# Reviewing a nanobody against a Bradyrhizobium tetratricopeptide repeat protein

Target sequence: MDPNLVIARHWSGWSQLWLGRGDAAVEQFSIALRLNPLHPHGICNALTGLAYAYFLAGRNEDALSCAAAAIRLIPIFPPAQFILAACHAASGRVEEAQRICAHAMQLFPNKRIAAYTSRMRRLDEAEMLAQALRIAGMPE

Starting nanobody (VHH): QVQLVESGGGLVRTGGSLRLSCAASGSISKILWTKWYRQAPGLQREWIATITSSGRTSYASSVEGRFTGSRENEETVYLYLNNLEPEDTAVYYCEVTSSSNGKLYWGQGTQVTVSS

The two are predicted to dock like this:
């Protein structure tokens, strides 16, 4: 297995996501999972990317499942923690979203909503994610 | 107070089509997600579609390919029901998640009846 092929799939996945091409992002992250199924950091990165892509697509249960799986592998990975909180907020589980976000903010006190939205080219998608994070209690 | 109004239900024959609408007003200033559910007599409420504030859609496998959601504007969402079958007979509800506070709001429902 060429590890540079897996890394390229991760980069492509995140790039497609930021460009607003969520279906292409899902394809790239899914390929990355198949190419390197035993490396926890690679698996966590791909699962986290899938969670963001699914959340933006309105596939909340798929997003939540991926985020939870990423956290089980690497509990101290900020993007996974915050997308999990966003999924709960979008599902109306506001207290759970706030609990998750408050815990994540204790671990990563300098993270702000812009850390997860500023690279997104589709401003409507960026605002949707920002609104979910705001409901969860994440600071601007 | 929040008012959600579903409309567009009715009686149609097998193979027919309907357009349902969900219109929000009142204190719901921005909608994060609109979800459609249905409840047939004697069954539990079933999720069938989600339309995001960005206009993205997702569907349950039971309706994918036959139902299409779309966003008209910030307050109104449509669900197009095509190739209807008697098993699609149900009360259809929209659920809205408010972006301001994350609370869920439900409409009263609109009846869809599909006859042979």
């Amino acid at each position: 297995m060429d590890p540079n092929l897996v890394i390229a799939r991760h980069w492509s996945g995140w790039s497609q996501l930021w460009l607003g091409r969520g279906d292409a992002a899902v394809e790239q992250f899914s390929i990355a999972l198949r190419l390197n199924p035993l490396h926890p950091h690679g698996i966590c990165n791909a699962l986290t990317g899938l969670a963001y892509a699914y959340f933006l697509a309105g596939r909340n249960e798929d997003a939540l499942s991926c985020a939870a799986a990423a956290i089980r592998l690497i509990p101290i990975f900020p993007p996974a923690q915050f997308i999990l909180a966003a999924c709960h907020a979008a599902s109306g589980r506001v207290e759970e979203a706030q609990r998750i976000c408050a815990h994540a903010m204790q671990l990563f006190p300098n993270k702000r909503i812009a850390a997860y939205t500023s690279r997104m080219r589709r401003l409507d998608e960026a605002e949707m994610l920002a609104q979910a994070l705001r409901i969860a209690g994440m600071p601007e | 107070q929040v008012q959600l109004v579903e409309s567009g239900g009715g009686l149609v024959r097998t193979g027919g089509s309907l357009r349902l609408s969900c219109a929000a007003s009142g204190s719901i200033s921005k909608i994060l997600w609109t979800k459609w559910y249905r409840q047939a007599p004697g069954l539990q409420r079933e999720w069938i579609a989600t339309i995001t504030s960005s206009g993205r859609t997702s569907y349950a496998s039971s309706v994918e390919g036959r139902f299409t959601g779309s966003r008209e504007n910030e307050e109104t969402v449509y669900l197009y029901l095509n190739n209807l079958e008697p098993e699609d007979t149900a009360v259809y509800y929209c659920e809205v998640t408010s972006s301001s506070n994350g609370k869920l709001y439900w409409g009263q429902g609109t009846q869809v009846t599909v006859s042979s």

The site on this tetratricopeptide repeat protein spans several helices and their connecting loops. Target F55, A57, G58, A90 and M128 offer a largely nonpolar surface, accompanied by charged D23, R59, R122, D124 and E125.

In the starting binder, CDR1 residues L32 and W33 cover the nonpolar patch, CDR2 reaches the acidic residues, and CDR3 meets target A90, S91, G92 and Q131. Numbering is sequential along each chain and follows no antibody scheme.

All structures and binding effects are computed, not measured. Each variant is compared with its parent, the best design at that point.

## S54V

With S54V in the sequence, predicted affinity is lower. The parent's CDR2 serine lies against target D124 and E125 and makes a backbone hydrogen bond to R122. The valine variant has no reliable pose, but its branched side chain may fit this turn poorly. Serine stays.

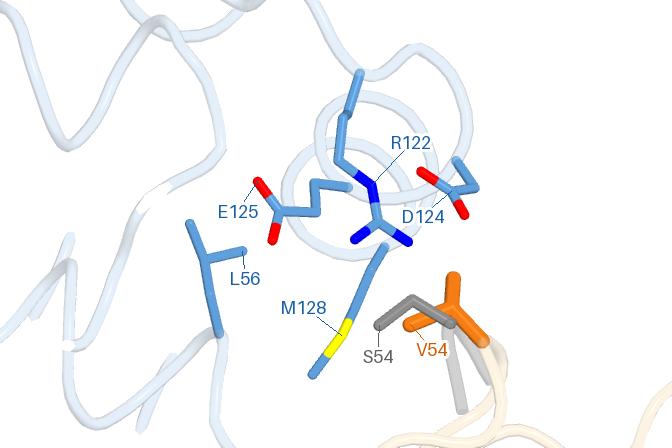
S54V near target R122, D124 and E125, with the old side chain gray, the new one orange and target residues blue. These views use one predicted model apiece and draw its polar contacts as dashes; the discussion ignores those that don't recur across predictions.

## T97L

Predicted binding after T97L is worse than the parent's. Binder T97, in CDR3, hydrogen-bonds to the backbone of target A90. Leucine is bulkier and lacks the hydroxyl, either of which could matter, though the model cannot place this variant with confidence.

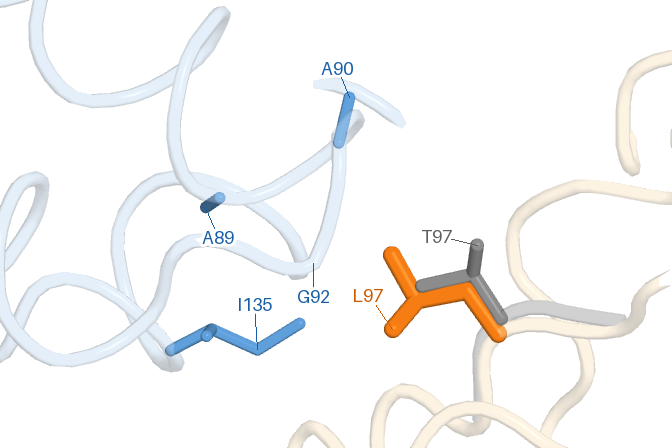
T97L beside target A89, A90 and G92.

## S54P

The S54P variant is expected to bind more strongly than the parent. Proline gives up the hydrogen bond to target R122, keeps D124 and E125, and adds contact with M128. Binder S58 also gains contact with target R59. Since valine fails here, the benefit plausibly comes from the ring's shape or its restraint of the loop, more than from hydrophobicity alone. S54P is carried forward.

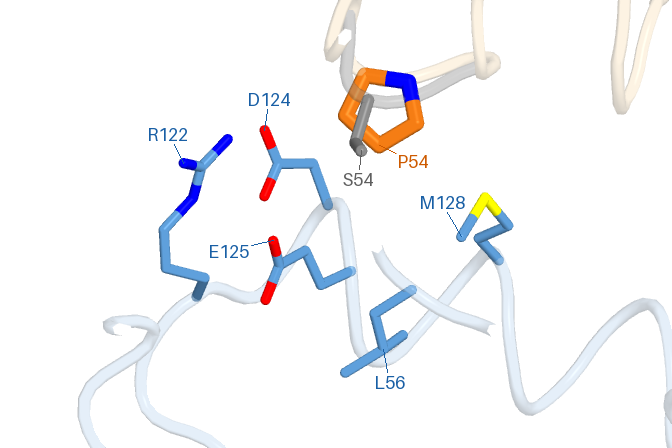
S54P with target R122, D124, E125 and M128.

## K35Y/R56V

Against the parent, K35Y/R56V loses heavily on predicted affinity. Binder K35 only grazes target N60, A90 and S91, whereas binder R56 forms a salt bridge with target D23 and rests on A57. Losing that charge pair could be costly, as could fitting in a tyrosine. No dependable pose emerges, and the two effects cannot be separated.

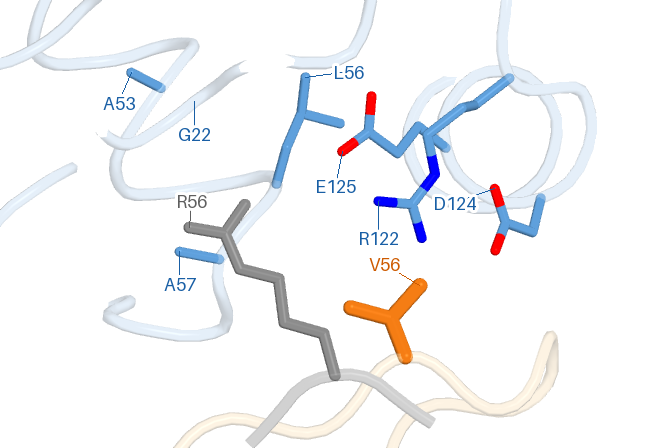
R56V near target L56, A57 and E125.

## G102R

Once G102R is introduced, computed affinity is far lower. Binder G102, in CDR3, sits at the edge of contact with target A89, G92, V94 and I135. The variant's placement is uncertain. A long, charged side chain may not suit these nonpolar neighbours, or the loop may need glycine's flexibility.

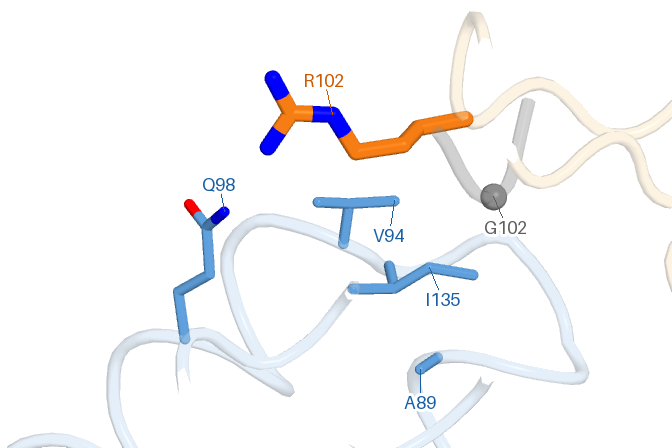
G102R among target A89, V94, Q98 and I135.

## S58Y

Modelled binding after S58Y is much worse than the parent's. Binder S58 hydrogen-bonds to the backbone of target A57 and lies against R59. Tyrosine holds its hydroxyl much farther out and probably cannot reproduce that bond, although there is no trustworthy pose to confirm this.

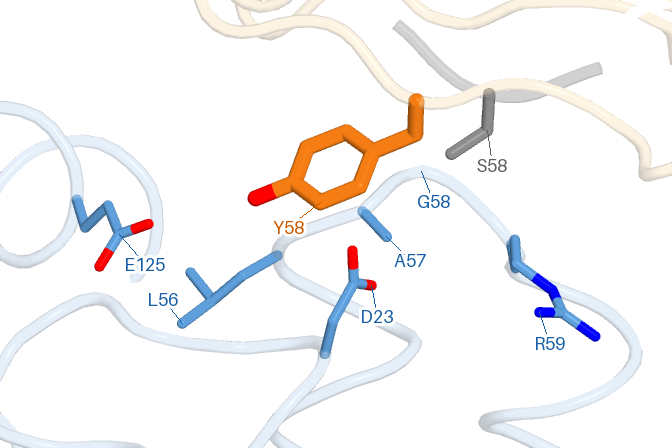
S58Y beside target A57, G58 and R59.

## P54R/G102R

The P54R/G102R variant is predicted to bind far more weakly than the parent. Arginine at binder position 54 might seem a match for target D124 and E125, yet the pair yields no convincing complex. G102R is already very damaging alone, so this shows only that P54R does not rescue it.

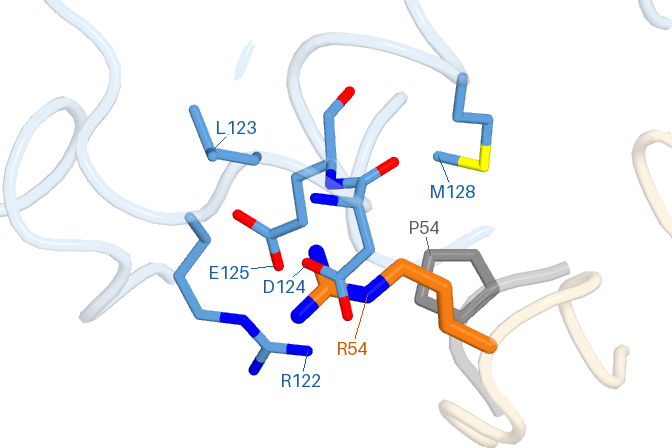
P54R, overlaid on the parent's pose, near target D124, E125 and M128.

## L32D/P54E

L32D/P54E falls far behind the parent on predicted affinity. Both original binder residues touch target M128, and P54 also meets target D124 and E125. The variant has no settled pose. Carboxylates beside a methionine and an acidic patch are plausibly unfavourable, but neither mutation is tested alone.

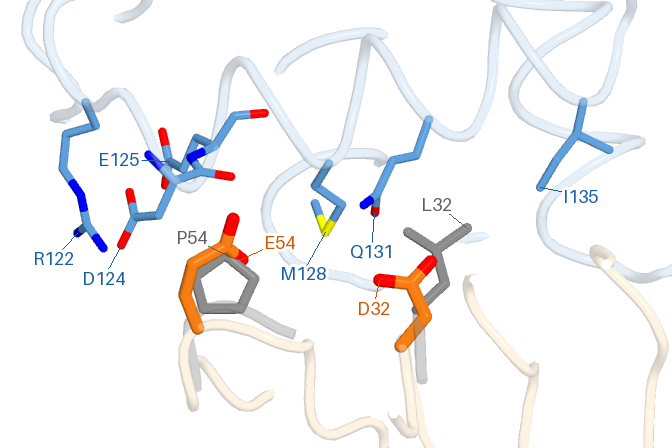
L32D/P54E, overlaid on the parent's pose, with target D124, E125, M128 and Q131.

## P54S/L104R

With P54S/L104R in place, predicted affinity drops sharply. P54S undoes the earlier gain, while L104R puts a charge where the binder's leucine lies against target S91 and G92. The size of the loss suggests that arginine adds to the cost of the reversion, though the new contacts cannot be established.

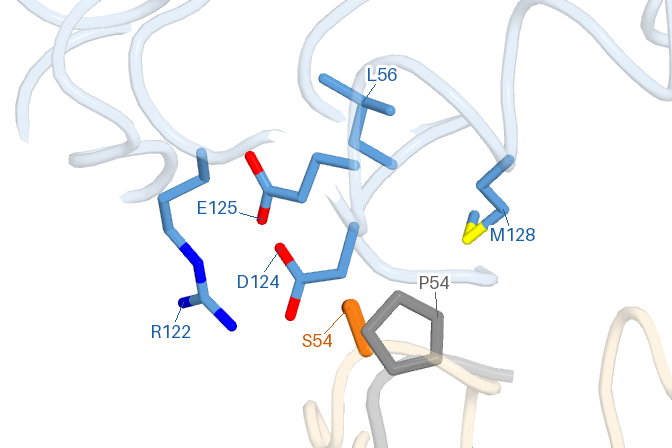
P54S near target R122, D124, E125 and M128.

## W33F

Predicted binding after W33F is better than the parent's. In the parent, this CDR1 tryptophan contacts target F55, A90 and M128. Phenylalanine keeps these and also reaches G58 and N60, which suggests that the smaller ring seats more snugly in the patch. W33F joins S54P in the parent.

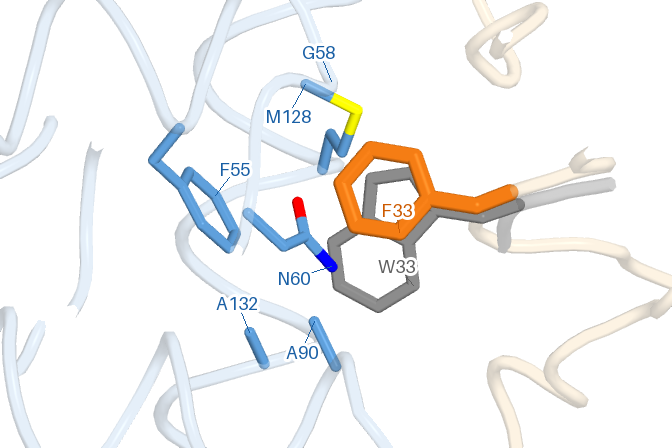
W33F among target F55, G58, N60, A90 and M128.

## S99N

The S99N variant is expected to bind much more weakly than the parent. Binder S99 touches target Q131, and asparagine keeps that contact while adding a backbone hydrogen bond to the same residue. The contacts do not explain the loss, and an extra hydrogen bond is evidently no guarantee of improvement.

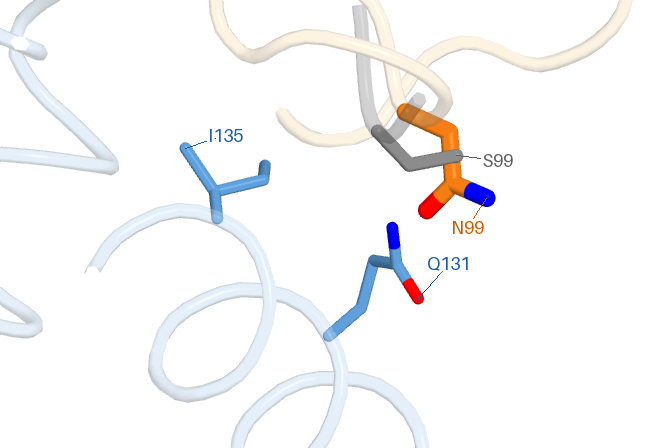
S99N beside target Q131 and I135.

## F33Y/T57S

Against the parent, F33Y/T57S loses on computed affinity. Tyrosine retains most of the ring's packing and hydrogen-bonds to target N60 and the backbone of F55. Binder residue 57 only brushes target A57, before and after. Burying a hydroxyl may cost more than the new bonds repay, but T57S could also contribute.

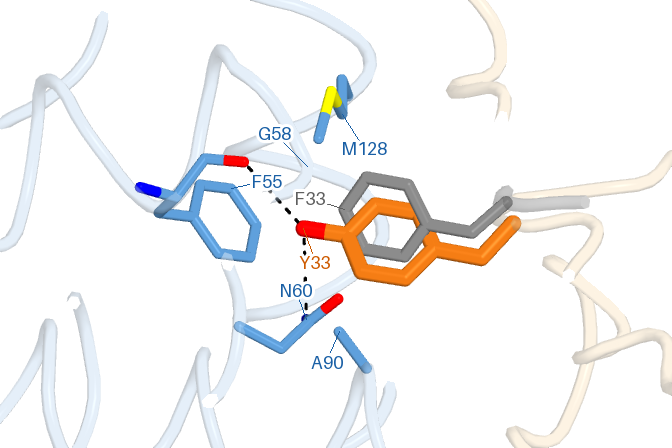
F33Y with target F55, N60, A90 and M128.

## S58H

With S58H in the sequence, predicted affinity is about unchanged. Histidine lies against target G58 and R59 but lacks serine's bond to A57. Binder R56 gains a salt bridge to target E125, while binder F33 loses target N60 and binder T50 loses its bond to the target G58 backbone. These changes may cancel out, and the parent keeps serine.

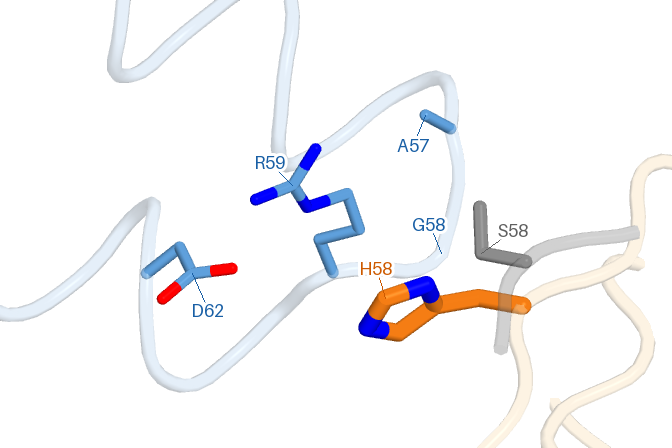
S58H beside target A57, G58 and R59.

## S58K

Modelled binding after S58K is far worse than the parent's, and no reliable pose is found. Lysine probably forfeits the bond to target A57 and brings a positive charge close to target R59. Because histidine is tolerated, loss of the bond alone is an unlikely explanation.

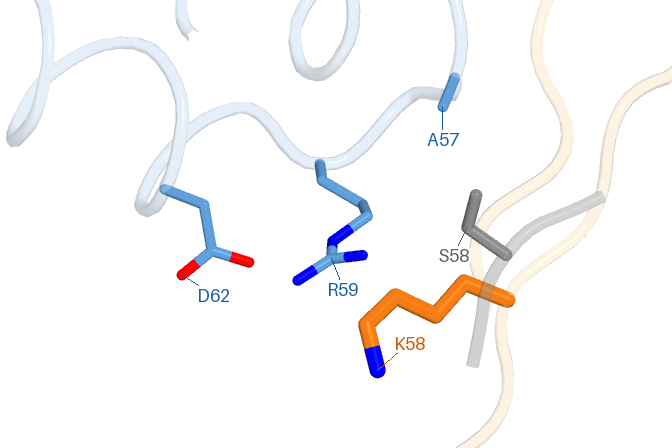
S58K near target A57, R59 and D62.

## L104S

The L104S variant is predicted to bind far more weakly than the parent. Binder L104 covers target S91 and G92, and a small polar serine probably cannot replace that packing. This remains an inference, because the variant's position on the target is unresolved.

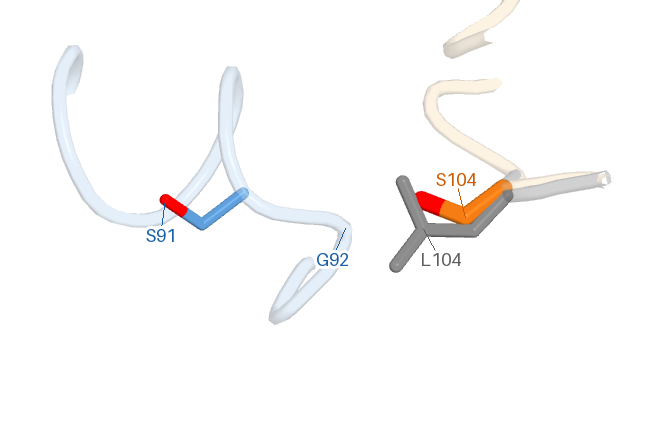
L104S beside target S91 and G92.

## G102F

Against the parent, G102F loses by a wide margin on predicted affinity. Nearby target V94 and I135 might seem to invite a hydrophobic ring, but no credible complex results. With arginine and phenylalanine both failing, limited room or backbone geometry is a likelier cause than charge.

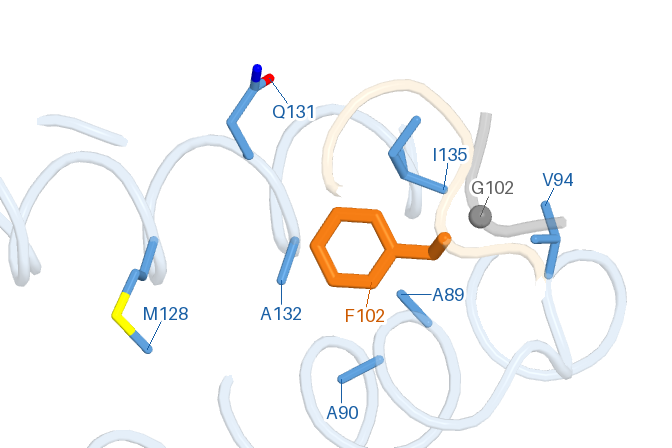
G102F among target A89, V94 and I135.

## S99G/N101T

Once S99G/N101T is in the sequence, predicted affinity is higher. Binder residue 99 goes from packing against target Q131 to skimming Q131 and I135, and residue 101 stays in marginal contact with target V94 and I135. Binder P54 loses contact with target E125. These contacts do not account for the gain, which may reflect a more favourable CDR3 conformation. Neither mutation can be credited alone, and both are carried forward.

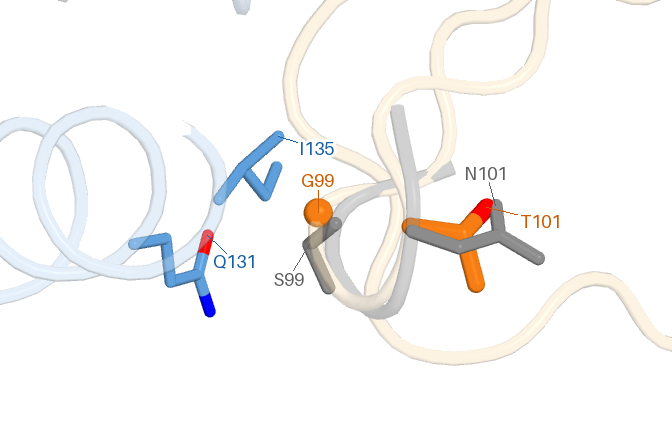
S99G/N101T near target Q131 and I135.

## R56N

Predicted binding after R56N is worse than the parent's. Asparagine stays against target A57 and trades the D23 salt bridge for hydrogen bonds to target E125 and the L56 backbone. Binder P54 regains target E125, and binder S58 gains a bond to the target G58 backbone. The charge pair appears to be worth more than these additions, so arginine stays.

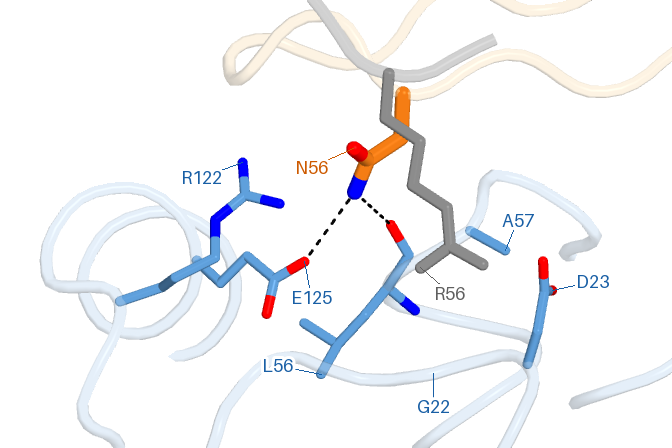
R56N with target D23, L56, A57 and E125.

## The final design and what the target wants

The best design carries W33F/S54P/S99G/N101T. It has a confidently modelled interface and is predicted to bind far better than the starting nanobody.

Final sequence: QVQLVESGGGLVRTGGSLRLSCAASGSISKILFTKWYRQAPGLQREWIATITSPGRTSYASSVEGRFTGSRENEETVYLYLNNLEPEDTAVYYCEVTSGSTGKLYWGQGTQVTVSS

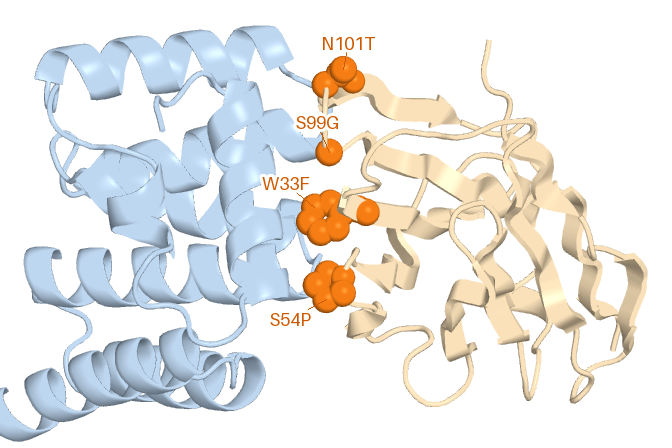
The final complex, with the target pale blue, the binder pale orange and side chains that differ from the start as orange spheres.

In CDR1, the predictions favor nonpolar side chains over target F55, A90 and M128: leucine at binder position 32 and phenylalanine, in preference to tryptophan, at 33.

In CDR2, they favor proline at 54 against target D124 and M128, arginine at 56 to pair with target D23, and serine or histidine at 58. Binder W47, T50 and T52 support this region by contacting target R59, G58 and M128 respectively, but alternatives there are untested.

In CDR3, they favor threonine at 97 to bond with the target A90 backbone, leucine at 104 over target S91 and G92, and a loop carrying G99, T101 and G102.

The predictions argue against large side chains at binder position 102, tyrosine or lysine at 58, valine at 54, leucine at 97, asparagine at 56 or 99, and serine at 104. Acidic residues at 32 and 54 are disfavored at least in combination. Overall, they reward close nonpolar fit and a preserved salt bridge more consistently than added hydrogen bonds.